The target is a HipA family kinase from Alphaproteobacteria: MGERAEVESYLRAISVEAKSCELNDSGSVDCAYFCRCDDGSDYAVKNSDRNASLPHQEWFCTRLGELAGLVSPAIRIVRVDGRECFGSRWESGIETGTNNQNGWWTRAKTGEIDFSLLAPTLSRILAFDLFVHNVDRHLANYLVVKQRSGHAILAFDYSQAWIWNGLPPPPLPLGQQTNTVIALKILRRLFGEFIQFNEASLVCQKLRSIKISSIEAIILEHPSIWLTNQQKDGILTWWNSVERDQRLSQVEEGIKNGSYL

The starting design is an 81-residue minibinder: MTKEAKENIKEMIFKIVELAEKNPNPSSEEVIKIFEEHKEKLKEYPNVSKSIDKLIEYAKKGRIDEILLYQLDVLYGFVLN

The predicted pose of the binder on its target:
Amino acid sequence: MGERAEVESYLRAISVEAKSCELNDSGSVDCAYFCRCDDGSDYAVKNSDRNASLPHQEWFCTRLGELAGLVSPAIRIVRVDGRECFGSRWESGIETGTNNQNGWWTRAKTGEIDFSLLAPTLSRILAFDLFVHNVDRHLANYLVVKQRSGHAILAFDYSQAWIWNGLPPPPLPLGQQTNTVIALKILRRLFGEFIQFNEASLVCQKLRSIKISSIEAIILEHPSIWLTNQQKDGILTWWNSVERDQRLSQVEEGIKNGSYL
Amino acid sequence: MTKEAKENIKEMIFKIVELAEKNPNPSSEEVIKIFEEHKEKLKEYPNVSKSIDKLIEYAKKGRIDEILLYQLDVLYGFVLN
């Protein structure tokens, strides 16, 4: 493990303290808050008030995705009035599609954002979302980051991924009425066939190579109260199962032959 | 906005996406029919009705891609909040 990786692991273990918080857009079912923290950064914060497993699910899927080669905002344990919550850091350069008239998809269609530069990352995110059975990857669950040479796109928000949809994950393909499938069909209509099998397959290869000790390490990174011992044992048992390998093959085959839709 | 109203907007978007999958150039009449049926169910929400009227204008011009772009912005603004 390199020195940078050791520093990042250390930082994740240290809580940051929220100094002020507000709801991230009002809504009766929103569980996310936006908090300014004592490290000088802002965080999108989620607690367990409406979904007991939500902080674990966000942490686990984000960290697993990073091991699979996805890039995501930094995550931290955020303390809000003594309570440990999941926090996703709001990075400098994030361009919110939600508080202007044009989302990133419209900007890509007009050529302001070069969609061809996003397609490899979108392909990787698809493979990961299929694996974790994420049914809620609507187009607003991507973050667009301005970079020196263009734009990058990141996935976030795993609140509807498989951990709390049950273990084992539901069978593929995802349902036709899911936000993930609807969003992919819209992107295909607007931009044509954009999914790159080689990029998706790379994610599956990385996922297949992850040792169970890495899965246990990810679980140990977050507060133990986010996950029961029974849930932890279920995850570890499934990770060692033939069903995990079979699911990865199903993801690859579905993307290769187009049946993922 | 009620859960039922949000589900109506999602259903409208789903029907348009299904139509576009079956036919690259759907007829304006088919598209407008879907919008008008859902507008009636959402008439108590004036801002939603106004947005649907704009979608009907695009449909009359045969502009399905503009419909999809505008629906995504409407979806984000009404359904996700």

The site centers on a target helix that presents hydrophobic I182, I186 and L190 among positively charged K185, R188 and R189, with target W105, T106 and K109 nearby. Binder helix 1 meets this surface through F14, V17 and E21, while binder helix 4 contributes D65 and the leucines L68, L69 and L72, among others. Every structure and binding outcome here is a prediction, with nothing measured in a lab.

Each round edits the baseline, meaning the best design so far.

## Round 1: Positions 69 and 73

What does L69→D + D73→M do to binder helix 4? It is predicted to weaken binding sharply, so the starting design remains the baseline.

Binder L69 lies against target W105, T106, K109 and L190, and binder D73 hydrogen-bonds to the backbone of target G103. The variant cannot be placed reliably, leaving its contacts unknown. Burying a charged aspartate in a leucine's place is plausibly costly, but removing the hydrogen-bonding side chain may matter too.

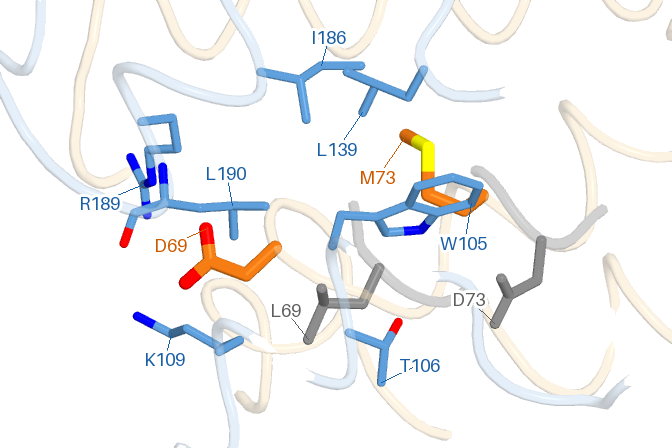
L69→D + D73→M laid onto the earlier pose near target W105, T106, K109 and L190, with old side chains gray, new ones orange and target residues blue. Each close-up shows one of several predicted models, with close polar atoms joined by dashes; the discussion ignores those that don't recur across predictions.

## Round 2: Threonine and the chain's end

How about L69→T + N81→F? This pair is expected to hurt and is dropped.

Threonine at binder position 69 still reaches target L190 but gives up the leucine's packing with W105, T106 and K109. At the binder's tip, F81 only grazes the target, as N81 did. Binder V17 gains contact with target I182, apparently too little to compensate.

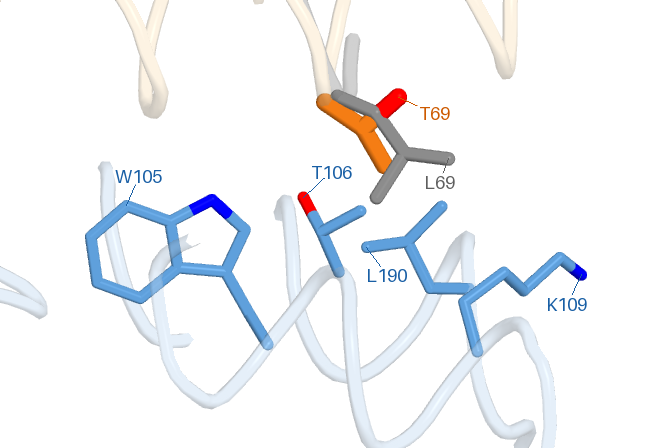
L69→T beside target W105, T106, K109 and L190.

## Round 3: Positions 65 and 69

Does helix 4 benefit from D65→L + L69→V? The edits are predicted to weaken binding, and the baseline stands.

Binder D65 forms salt bridges with target K109 and R189 and rests against L190. Uncharged leucine merely brushes those residues. Binder V69 keeps target T106 and L190 but loses W105 and K109, while binder I64 slips off target R189. Lost charge pairing and shorter reach could both contribute.

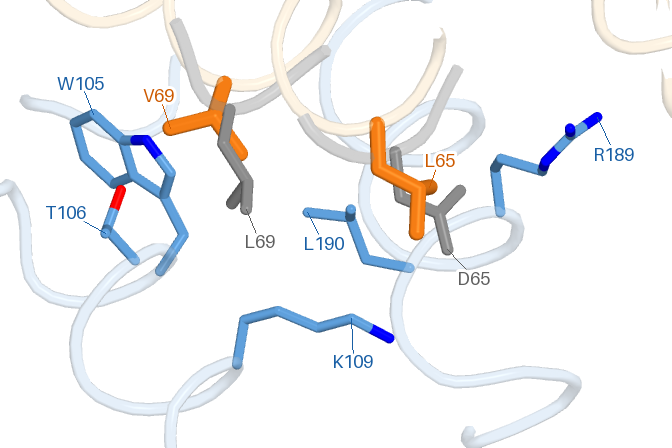
D65→L + L69→V with target W105, T106, K109, R189 and L190.

## Round 4: Along helix 1

What follows from K10→Q + A20→V? The pair is predicted to strengthen binding and becomes the baseline.

Binder A20 hardly reaches target R189, whereas the larger valine packs against it. Arginine's charged tip sits on a hydrocarbon stem, which can suit a small hydrophobic neighbor. Binder K10 has no stable target contact, and Q10 lightly touches target N179. Shedding a positive charge near a basic surface may also help, though the edits are not tested separately.

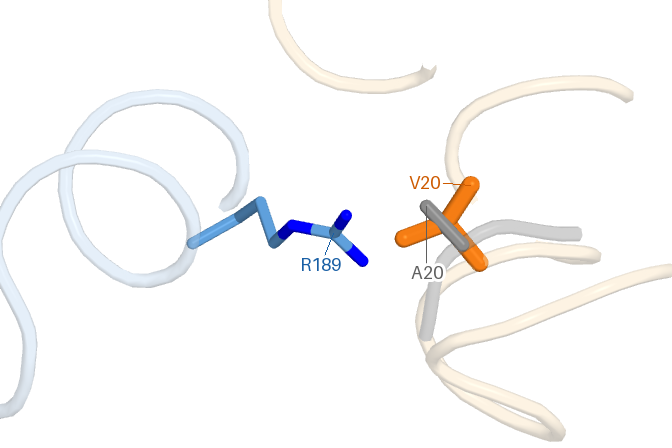
A20→V next to target R189.

## Round 5: Glutamines and a glutamate

How does F14→Q + E21→Q + L68→E + D73→Q fare? It is expected to hurt badly, and nothing carries forward.

In the baseline, binder F14 covers target Q176, Q177 and I182, binder E21 pairs with target R188, and binder L68 sits against target I186 and R189. Binder D73 only skims target Q101 and W105. No dependable pose emerges for the variant. Making the hydrophobic positions 14 and 68 polar is a likely cause, but the blame cannot be divided.

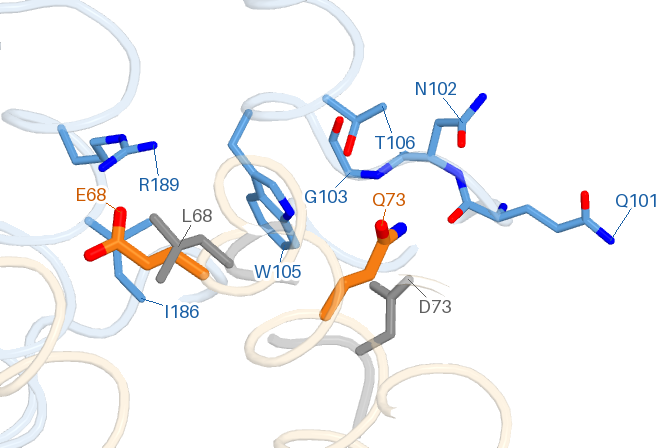
L68→E + D73→Q laid onto the earlier pose, with target Q101, W105, I186 and R189.

## Round 6: Leucine and tryptophan

What happens with Q10→L + D65→W? Binding is predicted to weaken greatly, so both edits are discarded.

Binder Q10 has only a glancing contact with target N179, while binder D65 bridges to target K109 and R189. Tryptophan removes that negative charge and adds considerable bulk. This makes position 65 the stronger suspect, although the variant has no trustworthy pose to confirm it.

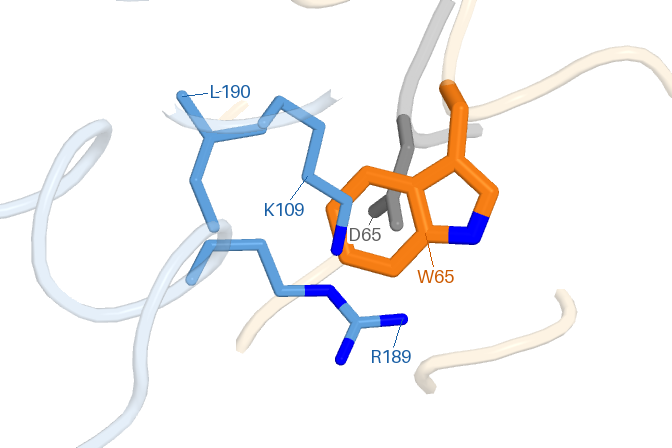
D65→W among target K109, R189 and L190.

## Round 7: Rearranging the acids

Where does E21→Q + P24→D + D65→Q + Y76→F lead? The set is expected to hurt severely and leaves the baseline unchanged.

Glutamine can hydrogen-bond, but it cannot reproduce the salt bridges from binder E21 to target R188 or from binder D65 to target K109 and R189. Also replaced are binder loop residue P24, whose backbone hydrogen-bonds to target R189, and binder Y76, which lies against target T98, H138 and A140. The variant's placement is uncertain, so lost charge pairing is only a reasonable guess at the cause.

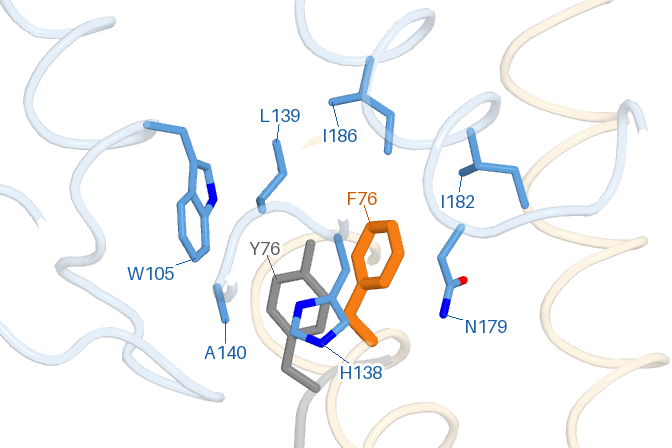
Y76→F with target H138, L139, A140, N179 and I182.

## Round 8: Across the scaffold

What is the effect of E4→Q + I32→V + H38→Y + Y76→F? Together they are predicted to weaken binding, and the set is dropped.

Binder position 4 in helix 1 and positions 32 and 38 in helix 2 make no lasting target contact before or after. Without tyrosine's hydroxyl, binder F76 keeps target H138 but loses T98 and A140. Binder E21 gains a salt bridge to target K185. The reduced packing may explain the result, though changes within the binder's fold could as well.

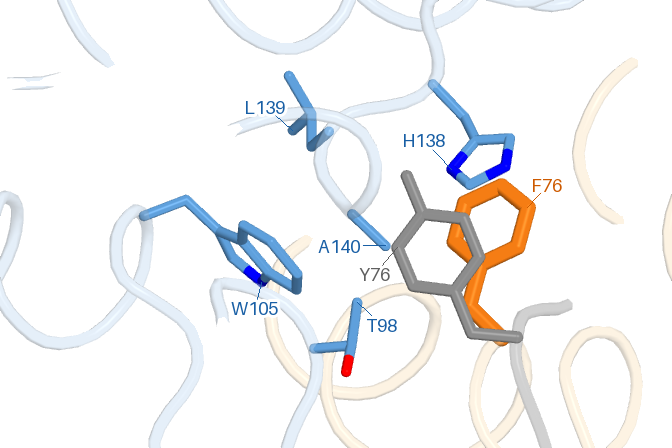
Y76→F near target T98, H138 and A140.

## Round 9: Both contact helices

What comes of V20→F + E21→Q + Q71→V + Y76→L? These edits are expected to hurt a great deal, and none is kept.

Phenylalanine may be too large where binder V20 meets target R189, and binder Q21 lacks the charge that paired with target R188. Binder Q71 scarcely touches target I186, while the edit at binder position 76 removes the ring lying against target H138. With no reliable model of the complex, these effects cannot be untangled.

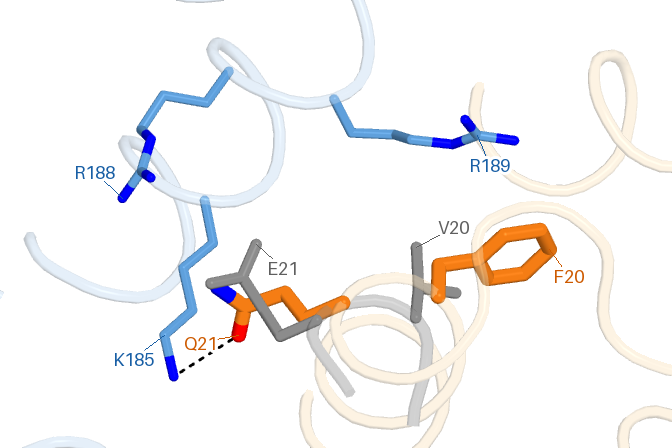
V20→F + E21→Q facing target K185, R188 and R189.

## Round 10: The far end of helix 4

And Q71→F + Y76→F + V79→I + L80→T? This combination is expected to help, and it becomes the baseline.

The contacts do not explain why. Binder F71 loses glutamine's faint touch on target I186, and position 79 stays off the target. Binder F76 trades packing with target T98, H138 and A140 for slight contact with N179, and binder T80 only brushes target G27 and H138, where leucine packed against H138. Y76→F also appears in rejected sets, so its own value is unresolved.

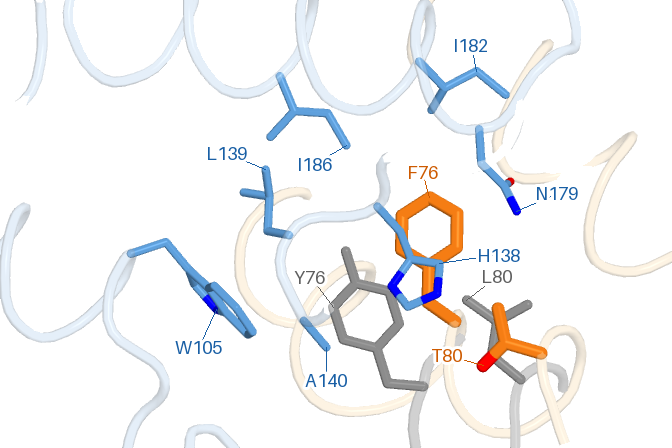
Y76→F + L80→T with target H138, A140, N179 and I182.

## Round 11: The middle of helix 4

How does the design respond to L68→I + L69→M + D73→M? Binding is predicted to weaken markedly, so the baseline holds.

Binder I68 contacts target L190 instead of I186 and R189. Binder M69 exchanges packing with target W105 and L190 for T106 and K109, adding backbone hydrogen bonds with W105 and T106. Binder M73 leans on target W105, to which D73 hydrogen-bonds in this baseline.

Elsewhere, binder D65 loses its salt bridge to target K109 and its contact with L190, and binder I64 leaves target R189. The new contacts, including a bridge from binder E21 to target K185, seem a poor trade for the original arrangement.

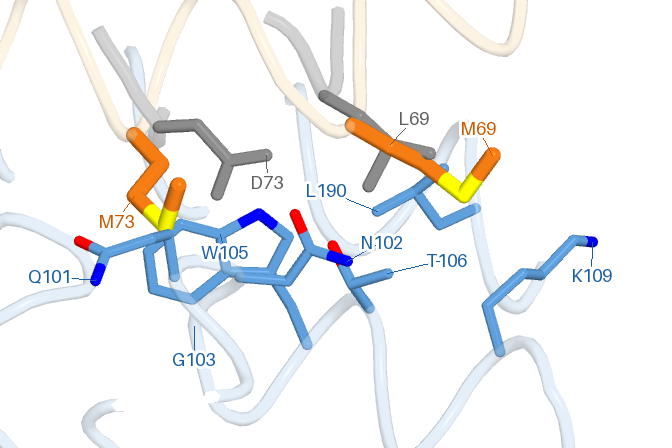
L69→M + D73→M beside target W105, T106, K109 and L190.

## Round 12: Methionines and a tyrosine

Does I13→M + H38→Y + R63→M make a difference? It is predicted to strengthen binding, and all three edits join the baseline.

Binder M13 grazes target I182 just as isoleucine did, and neither binder position 38 nor loop position 63 holds a steady target contact. The gains appear elsewhere: binder F71 settles against target I186, binder F76 against target I182, and binder E21 forms a salt bridge with target K185. This suggests an indirect adjustment in how the helices sit, with no single edit clearly responsible.

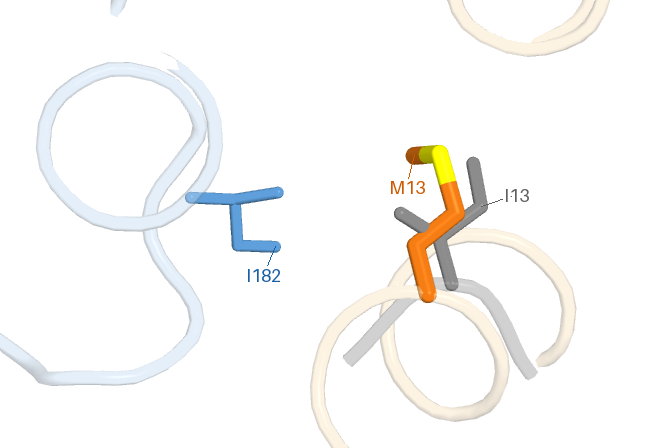
I13→M next to target I182.

## Round 13: Positions 65 and 73

What about D65→W + D73→L? The pair is expected to hurt substantially and is set aside.

These edits remove the binder carboxylates that pair with target K109 and R189 and hydrogen-bond to target W105. No convincing bound arrangement results. D65→W again accompanies a large setback, which points toward a preference for aspartate there, although it is never tested alone.

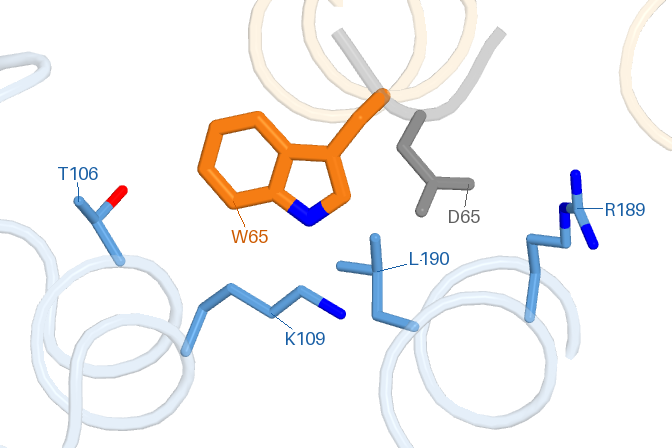
D65→W with target T106, K109, R189 and L190.

## Round 14: Charge and branching

What does E21→H + I64→K + L68→I + L72→V bring? It is predicted to weaken binding sharply, and the baseline stays.

Binder H21 still lies against target K185 but loses the salt bridges to K185 and R188. Binder K64, like isoleucine before it, hardly touches target R189, yet brings a like charge nearby. Binder I68 again abandons target I186 and R189 for L190, whereas binder V72 retains target W105, L139 and I186.

Binder M13, L69 and D73 gain some packing, while binder D65, F71 and F76 lose some. The missing salt bridges and the shift at position 68 are plausible causes.

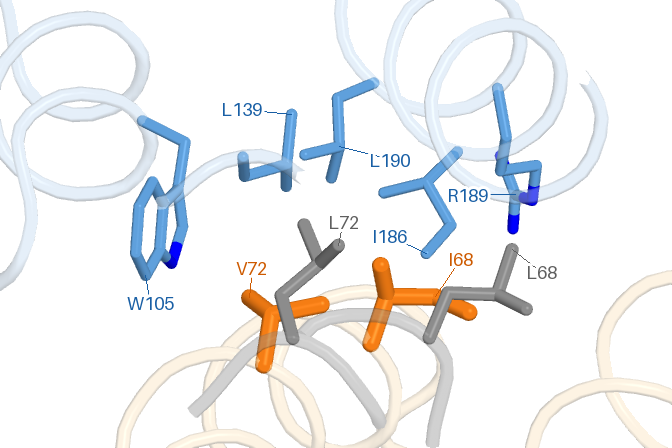
L68→I + L72→V among target W105, L139, I186, R189 and L190.

## What this target wants

The best design comes from round 12 and is predicted to bind far more strongly than the start. It carries K10→Q + I13→M + A20→V + H38→Y + R63→M + Q71→F + Y76→F + V79→I + L80→T.

Its sequence is: MTKEAKENIQEMMFKIVELVEKNPNPSSEEVIKIFEEYKEKLKEYPNVSKSIDKLIEYAKKGMIDEILLYFLDVLFGFITN

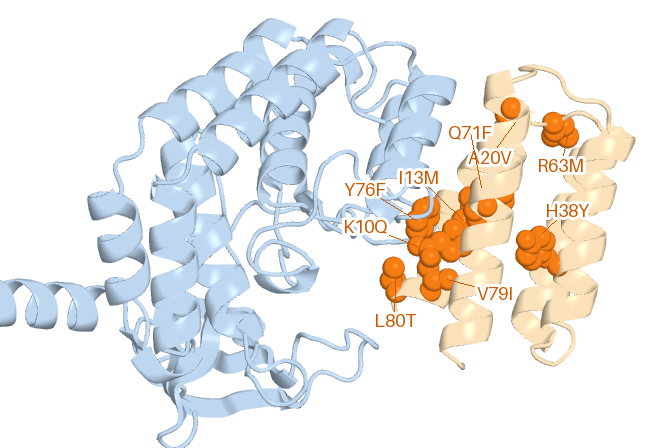
The final complex, with the target pale blue, the binder pale orange and side chains that differ from the start as orange spheres.

The predictions favor a hydrophobic center. Binder F14, V17, L68, F71, L72 and F76 cover the patch around target I182 and I186, with L72 also reaching target W105 and L139. Binder L69 meets target L190, and a compact valine at binder position 20 rests against target R189.

Around that center, they favor acids facing the target's basic residues: binder D65 with target K109 and R189, binder E21 with target K185 and R188, and binder E18 with target K185. Hydrogen bonds complete the rim, from binder Q10 to target Q177 and N179, binder D73 to target W105, and the backbone of binder P24 to target R189.

The changes to avoid are inferred from grouped edits. Every variant that replaces binder E21, D65 or D73 is predicted to bind less well, as is every one that replaces L68 or L69, even with another hydrophobic residue. The predictions favor keeping those acids and leucines in place and refining the positions around them.